The target was a SWIM-type domain-containing protein from Micromonosporaceae, possibly a single domain of a larger chain.

Target sequence: MRLSFDPEEPPEDPPAECVSPTVWRLSYRLHRSHQLAVADRCTCGDPFPCSSRRLVERGFLAALGVNTEVGRPGDLLDRLTQEER

The binder was an antibody Fv, with its heavy and light chains each numbered sequentially.

Starting design: VH: EVQLQESGPSLVKPSQTLSLTCSVTGDSDPFDYWSWIRKFPGNKLEYMGYIYVPELIYYHPSLKSRISITRDTSKNQYYLQLNSVTTEDTATYYCARPGEYYWGQGTSVTVSS VL: DIVLTQSPATLSVTPGDSVSLSCRASQSVSSSLHWYQQKSHESPRLLIKYASILLSGIPSRFSGSGSGTDFTLSINSVETEDFGMYFCQQSRQPPRTFGGGTKLEIK

This is the structural model for those sequences.
Amino acid sequence: MRLSFDPEEPPEDPPAECVSPTVWRLSYRLHRSHQLAVADRCTCGDPFPCSSRRLVERGFLAALGVNTEVGRPGDLLDRLTQEER
Amino acid sequence: EVQLQESGPSLVKPSQTLSLTCSVTGDSDPFDYWSWIRKFPGNKLEYMGYIYVPELIYYHPSLKSRISITRDTSKNQYYLQLNSVTTEDTATYYCARPGEYYWGQGTSVTVSS
Amino acid sequence: DIVLTQSPATLSVTPGDSVSLSCRASQSVSSSLHWYQQKSHESPRLLIKYASILLSGIPSRFSGSGSGTDFTLSINSVETEDFGMYFCQQSRQPPRTFGGGTKLEIK
Repeated sequence: MRLSFDPEEPPEDPPAECVSPTVWRLSYRLHRSHQLAVADRCTCGDPFPCSSRRLVERGFLAALGVNTEVGRPGDLLDRLTQEER
Repeated sequence: EVQLQESGPSLVKPSQTLSLTCSVTGDSDPFDYWSWIRKFPGNKLEYMGYIYVPELIYYHPSLKSRISITRDTSKNQYYLQLNSVTTEDTATYYCARPGEYYWGQGTSVTVSS
Repeated sequence: DIVLTQSPATLSVTPGDSVSLSCRASQSVSSSLHWYQQKSHESPRLLIKYASILLSGIPSRFSGSGSGTDFTLSINSVETEDFGMYFCQQSRQPPRTFGGGTKLEIK
């Protein structure tokens, strides 16, 4: 599969290769609230990349159909939902 | 911290396949993407492509018919193959990690008869 | 492909001078424009991401500005370690592209 977008610039709308639009949209919202800021900080205040950034990356990959989970199925969706809140 | 080291031949004949290896050491995330970039004589830089996982690869459109980027996560290595090379493929080749925070030292490849 | 045009091609200065390097995109890249430094026989080093975000470990005399098509890298009071090549790079639209570079050299 070939990416239609730059991995540092995920589109807001799920791309054509997306298999889970719900996971994509959750990941995108989290991506927007965890951006690079000055002094290598995340907009959340933690050092960049923060733990939420790693979760965002896995969320986008999972939305594209890549298996990123070790352990229980569905943990990624639960974590994305928790981080959004 | 991550360290990257390119290795491979320094001289390749026209029409042959260029094969390079990027060896990665240090703390790495298997779900990061990894890039191959080259710098031509005259200071022109080109992104050749990048790989997340075997299922998600990007290739520069001009190289699409000749390029293959692969990985071996058990060895923490990333590979570049460029088929049917010409003298125009003479360049310094780099591997790099996301955000291009980490670059290898580069390996110089000359394509010449 | 988005073409990035850097000017001037060469900039000759004396340490202590302040300089500005230009990068112009053939179409809007919003703020997805990044700056690299490359010294002789070294790998590129990322200085600024997203037009204006200075990375940790980069001296505060470096700054970036711009959005859309016109971008500037500024070095306030150039030091001897600043001489080398400077490249801009966009990530708005694949393929990622680099500018042709500006050589900053001692006068």

The site combined the target's N-terminal stretch from M1 to E9, a loop around L36 to D40, and a helical face bearing E57, R58 and L61, followed by V66 and T68. Residues marked heavy or light belong to the binder, and all others to the target. Nothing was measured in a lab: every structure and every outcome was computed.

The mutant with heavy E55→Y and light Y50→M was predicted to bind less strongly than the starting design. Heavy E55, in CDR-H2, had made a backbone-to-backbone hydrogen bond with M1, whereas the tyrosine only grazed that residue. In CDR-L2, light Y50 had hydrogen-bonded to the E8 backbone, and methionine, lacking a hydroxyl, merely brushed E9. Either lost bond could have mattered, and the starting design remained the current lead.

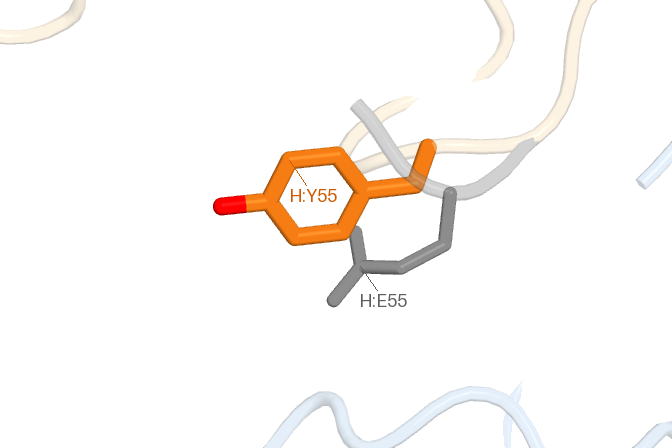
Heavy E55→Y, with the old binder laid onto the new pose and no target residue near enough to draw; close-ups show old side chains in gray, new ones in orange and target residues in blue. Dashes in these pictures mark polar contacts in a single prediction; only those that persist from model to model count as bonds in the text.

Applied alone, heavy Y50→R was predicted to be severely detrimental to binding. This CDR-H2 tyrosine had rested against P7, and with arginine the complex could not be placed reliably. A flexible, charged side chain was presumably a poor substitute for an aromatic face against proline.

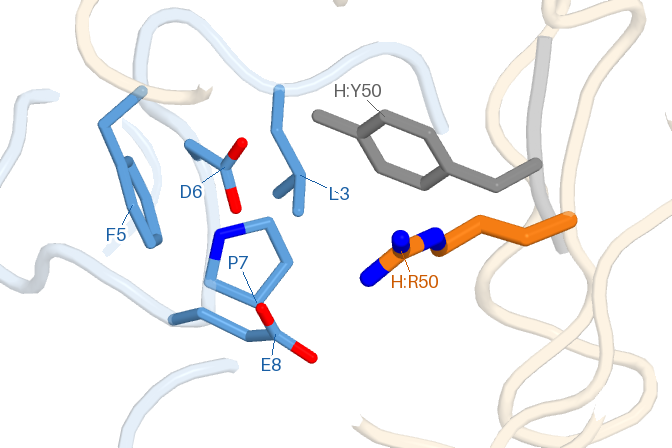
Heavy Y50→R beside target L3, F5, D6, P7 and E8.

When heavy Y101→L and light L55→V were introduced, the modelled complex was weaker. Both original residues, in CDR-H3 and CDR-L2, had lain at the fringe of L36 and D40. The leucine made no consistent contact, and the valine only skimmed D40. Smaller side chains may have left this edge underfilled, though the contacts lost were faint.

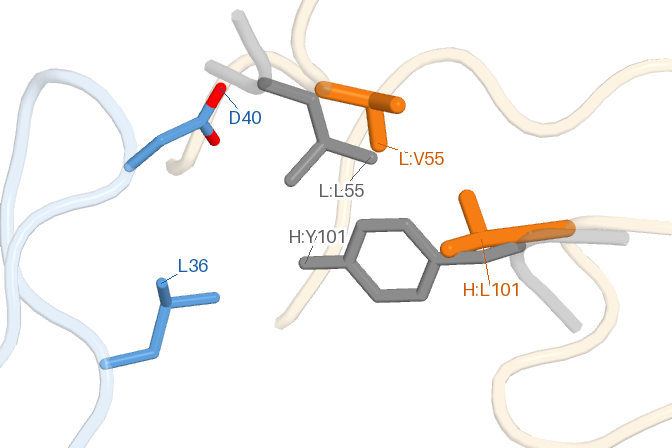
Light L55→V and heavy Y101→L near target L36 and D40.

The mutant carrying heavy F31→S and light I53→Q was predicted to bind far less strongly. Heavy F31, in CDR-H1, had lain across R58, L61 and T68, while light I53, in CDR-L2, had covered L36, A37 and V38. No dependable pose emerged. Both edits made a hydrophobic contact residue polar, a plausible cause that could not be assigned to either alone.

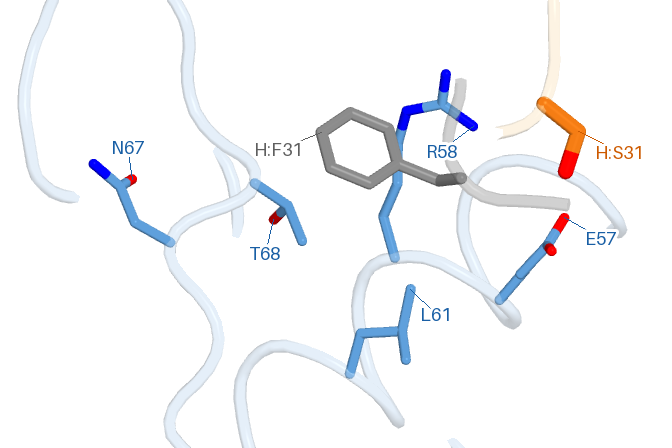
Heavy F31→S laid onto the earlier pose, with target E57, R58, L61 and T68.

Together, heavy E55→W and light S56→H were predicted to be detrimental. The original residues had made backbone hydrogen bonds, heavy E55 with M1 and light S56, in CDR-L2, with D40. Bulky rings might have disturbed either close approach, but the mutant's placement was too uncertain to tell.

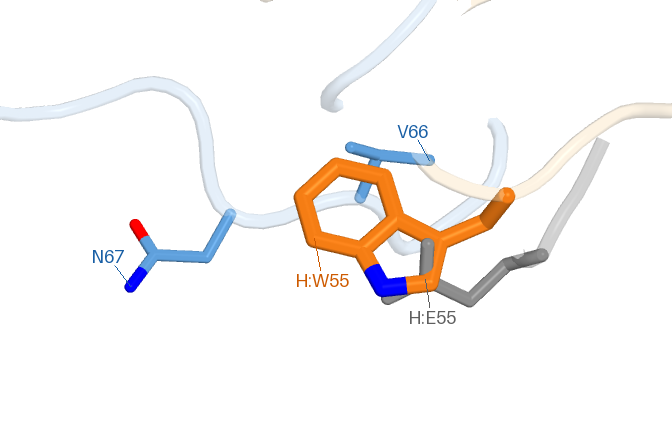
Heavy E55→W laid onto the earlier pose, near target V66 and N67.

With heavy F31→H and light K49→V, the computed complex was weaker. Histidine offered a smaller, more polar ring to the patch around L61. Valine removed the framework lysine that had formed a salt bridge with E8 and leaned on L36. Either change could have been costly, and the pose was again unreliable.

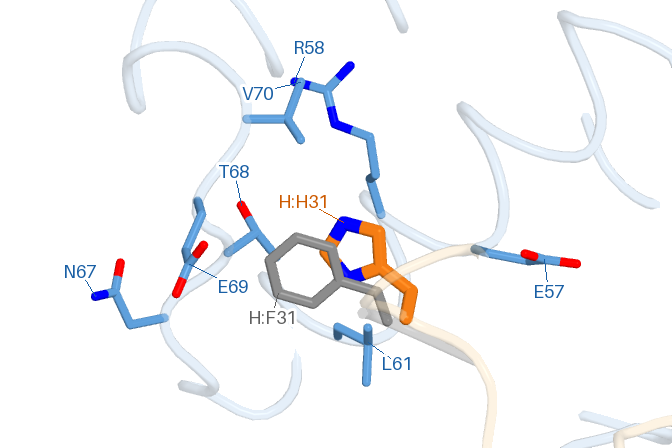
Heavy F31→H among target E57, R58, L61, N67 and T68.

The heavy Y52→W and heavy V53→G mutant was predicted to bind more strongly. In CDR-H2, heavy Y52 had contacted L3, P7 and L61; tryptophan kept these and also reached F5 and F60. Glycine gave up the valine's contact with V66. Nearby, heavy Y50 gained contact with L3 and a hydrogen bond to the F5 backbone. The larger ring seemed to fill the hydrophobic hollow between the N-terminal stretch and the helix, perhaps with glycine making room, but the edits were never separated. Both were carried into the current lead.

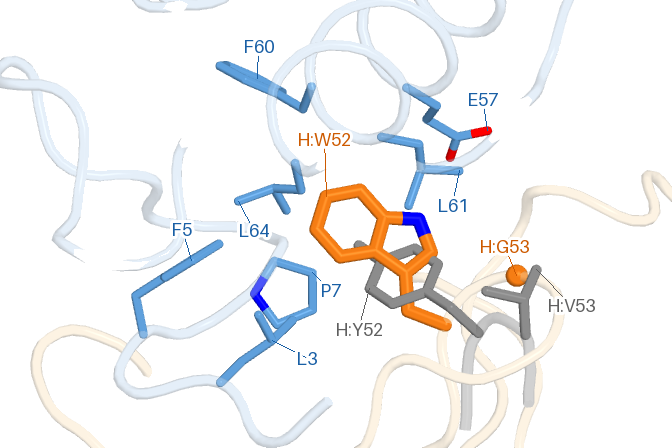
Heavy Y52→W and heavy V53→G with target L3, F5, P7, F60 and L61.

Applied to this lead, heavy Y58→F and light S91→T were predicted to be neutral. Either ring at heavy 58 only grazed L3, suggesting that the hydroxyl did little. In CDR-L3, the threonine formed a hydrogen bond with E9, which serine had only approached. The new bond brought no evident benefit, and neither edit was kept.

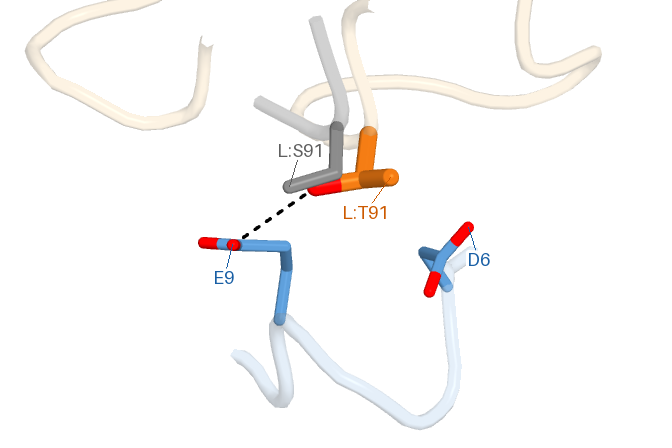
Light S91→T beside target D6 and E9.

When light L54→S was introduced, the modelled complex was essentially no different. This CDR-L2 leucine had only skirted A39 and D40, and serine made no lasting contact. The position appeared peripheral, and the lead kept its leucine.

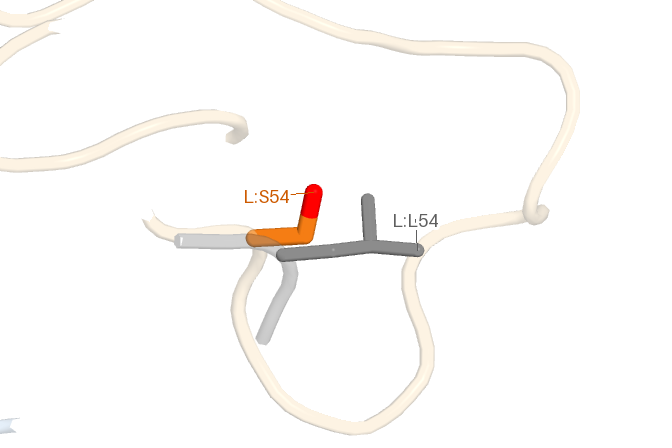
Light L54→S, with no target residue near enough to draw.

The heavy E55→R and heavy Y58→H mutant was predicted to bind about as strongly as the current lead, which stayed in place. Arginine preserved the backbone hydrogen bond to M1 despite reversing the charge, and histidine brushed L3 as tyrosine had. Backbone geometry thus seemed more important than charge at heavy 55, although the earlier aromatic edits, each paired with another, cautioned that not every side chain would necessarily fit.

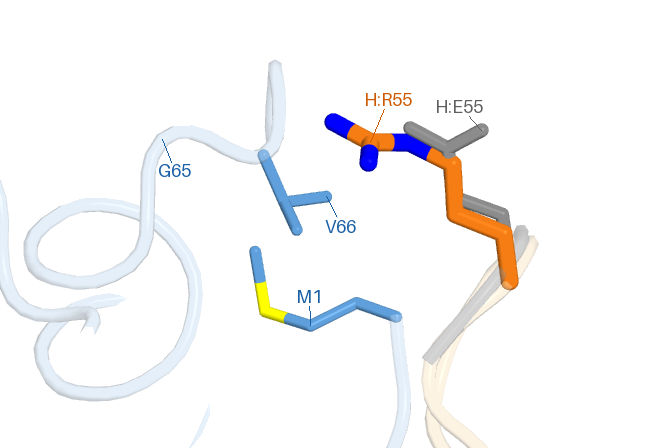
Heavy E55→R near target M1, G65 and V66.

In combination, heavy Y50→W and light I53→V were predicted to be neutral and were not retained. Tryptophan stayed against P7 and added D6, but lost the tyrosine's contact with L3 and its hydrogen bond to the F5 backbone. Valine covered L36 and A37 just as isoleucine had. Set beside the arginine result, this suggested that heavy 50 chiefly needed an aromatic face.

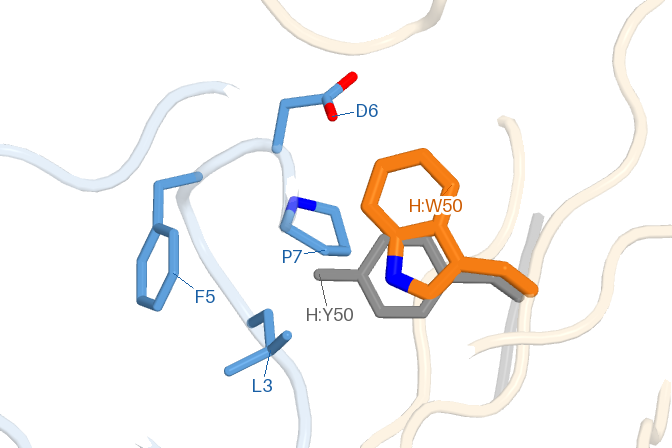
Heavy Y50→W with target L3, F5, D6 and P7.

When heavy I57→V and heavy Y101→F were introduced, the predicted complex was tighter. In CDR-H2, valine preserved the isoleucine's backbone hydrogen bonds with M1 and L3 and its contact with R2. Phenylalanine settled against L36, where tyrosine had only skimmed L36 and F48. Dropping the hydroxyl may have let the ring sit closer to this nonpolar surface, though the valine's share was unknown. Both edits joined the current lead.

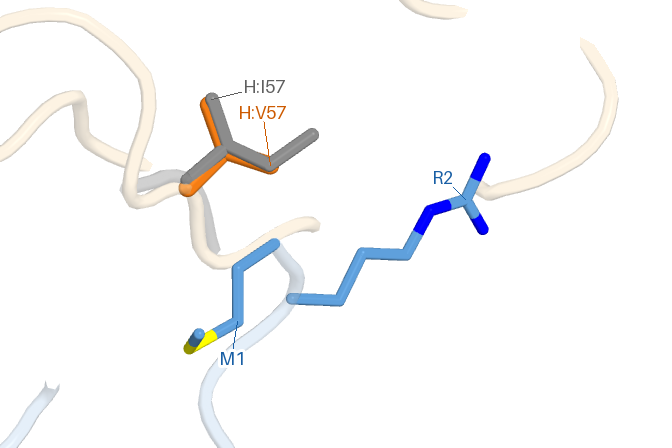
Heavy I57→V beside target M1 and R2.

The mutant with heavy F31→L and light I53→F was predicted to bind less strongly. Leucine still met R58, L61 and T68, while the new light-chain ring shifted from L36 and A37 to A37 and V38. A smaller surface at heavy 31 or the loss of L36 could have been responsible; keeping both positions hydrophobic was apparently not enough.

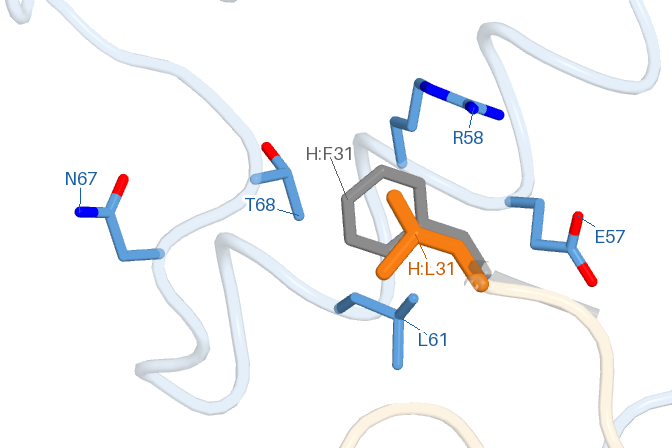
Heavy F31→L with target E57, R58, L61 and T68.

On its own, heavy F31→S was predicted to be detrimental. Serine hydrogen-bonded to E57 and still touched R58, but no longer reached L61 or T68. Heavy L56 also lost L64, and heavy V57 lost R2. This isolated edit suggested that a polar bond could not replace the ring's broad nonpolar contact. The drop was smaller than when light I53→Q accompanied it, although that had been on a different lead.

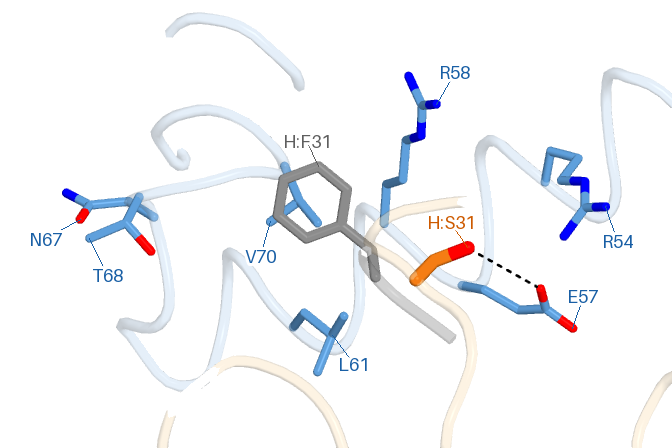
Heavy F31→S with target R54, E57, R58, L61 and T68.

With heavy G53→R and light L54→M, the modelled complex was weaker. Arginine pressed against L61, which glycine had scarcely reached, while methionine, like leucine, only grazed A39. Meanwhile heavy D29 lost its salt bridge with R58, heavy F31 lost T68, and heavy W52 lost F60. Crowding by arginine seemed the likelier cause, since light 54 had tolerated serine, but neither edit was tested alone.

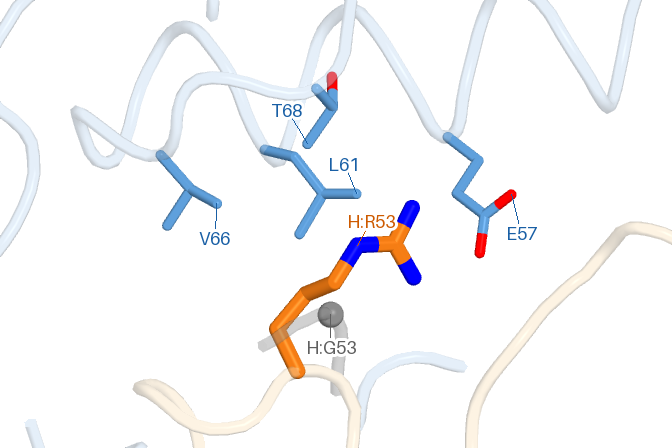
Heavy G53→R near target E57, L61, V66 and T68.

The light P94→L mutant was predicted to bind more strongly. In CDR-L3, proline had contacted F5, and leucine lay against both F5 and D6. Hydrogen bonds to E8 from the heavy G99 backbone and light Y50 disappeared, so fuller nonpolar coverage, or a loop freed from proline's constraint, may have outweighed them. This mutant became the current lead.

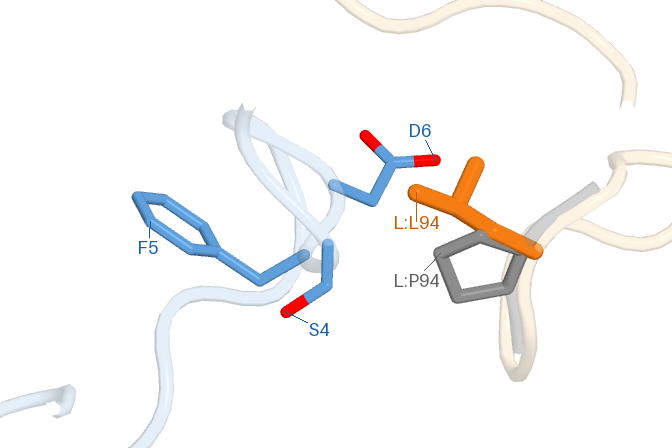
Light P94→L with target S4, F5 and D6.

Applied together, heavy D27→Q and heavy D32→E were predicted to be neutral and were left out. In CDR-H1, neither residue at heavy 27 engaged the target consistently. Glutamate at heavy 32 remained near the like-charged E57, so lengthening the acid presumably left any repulsion unresolved.

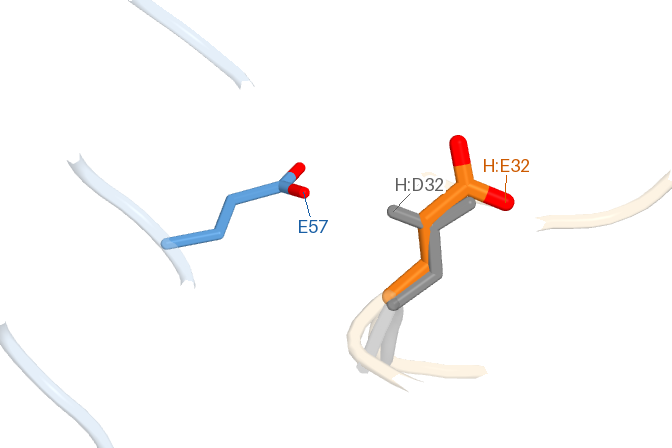
Heavy D32→E beside target E57.

The best design overall carried heavy Y52→W, V53→G, I57→V and Y101→F, together with light P94→L. Its interface was modelled with confidence, and it was predicted to bind far better than the starting design.

Final design: VH: EVQLQESGPSLVKPSQTLSLTCSVTGDSDPFDYWSWIRKFPGNKLEYMGYIWGPELVYYHPSLKSRISITRDTSKNQYYLQLNSVTTEDTATYYCARPGEFYWGQGTSVTVSS VL: DIVLTQSPATLSVTPGDSVSLSCRASQSVSSSLHWYQQKSHESPRLLIKYASILLSGIPSRFSGSGSGTDFTLSINSVETEDFGMYFCQQSRQLPRTFGGGTKLEIK

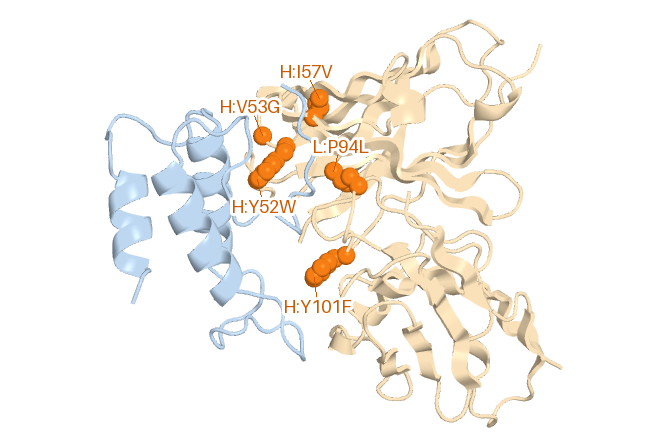
The final complex, with the target in pale blue, the binder in pale orange and side chains that differ from the start as orange spheres.

For this target, the predictions favored an aromatic core spanning the N-terminal stretch and the helix: tryptophan at heavy 52 against L3, F5, P7, F60 and L61, tyrosine or tryptophan at heavy 50 over P7, and phenylalanine at heavy 31 across R58, L61 and T68. Glycine at heavy 53 accompanied the larger ring. Around this core they favored leucine at light 94 against F5 and D6, isoleucine or valine at light 53 by L36 and A37, and phenylalanine at heavy 101, which finally rested on F48.

Polar anchors persisted in the best model. The heavy 55 and 57 backbones paired with the target's N terminus, heavy D29 bridged R54 and R58, light R96 bridged D6, and heavy Y33, light S32 and light S56 hydrogen-bonded to E8, E9 and D40 respectively. Heavy 27, heavy 58 and light 54 appeared to contribute little.

The predictions argued most directly against arginine at heavy 50 and serine at heavy 31. With less certainty, because the edits came in pairs, they disfavored other replacements of heavy F31, a long charged side chain at heavy 53, aromatics at heavy 55, and glutamine or phenylalanine at light 53. Overall, they favored well-fitted nonpolar surface over extra hydrogen bonds.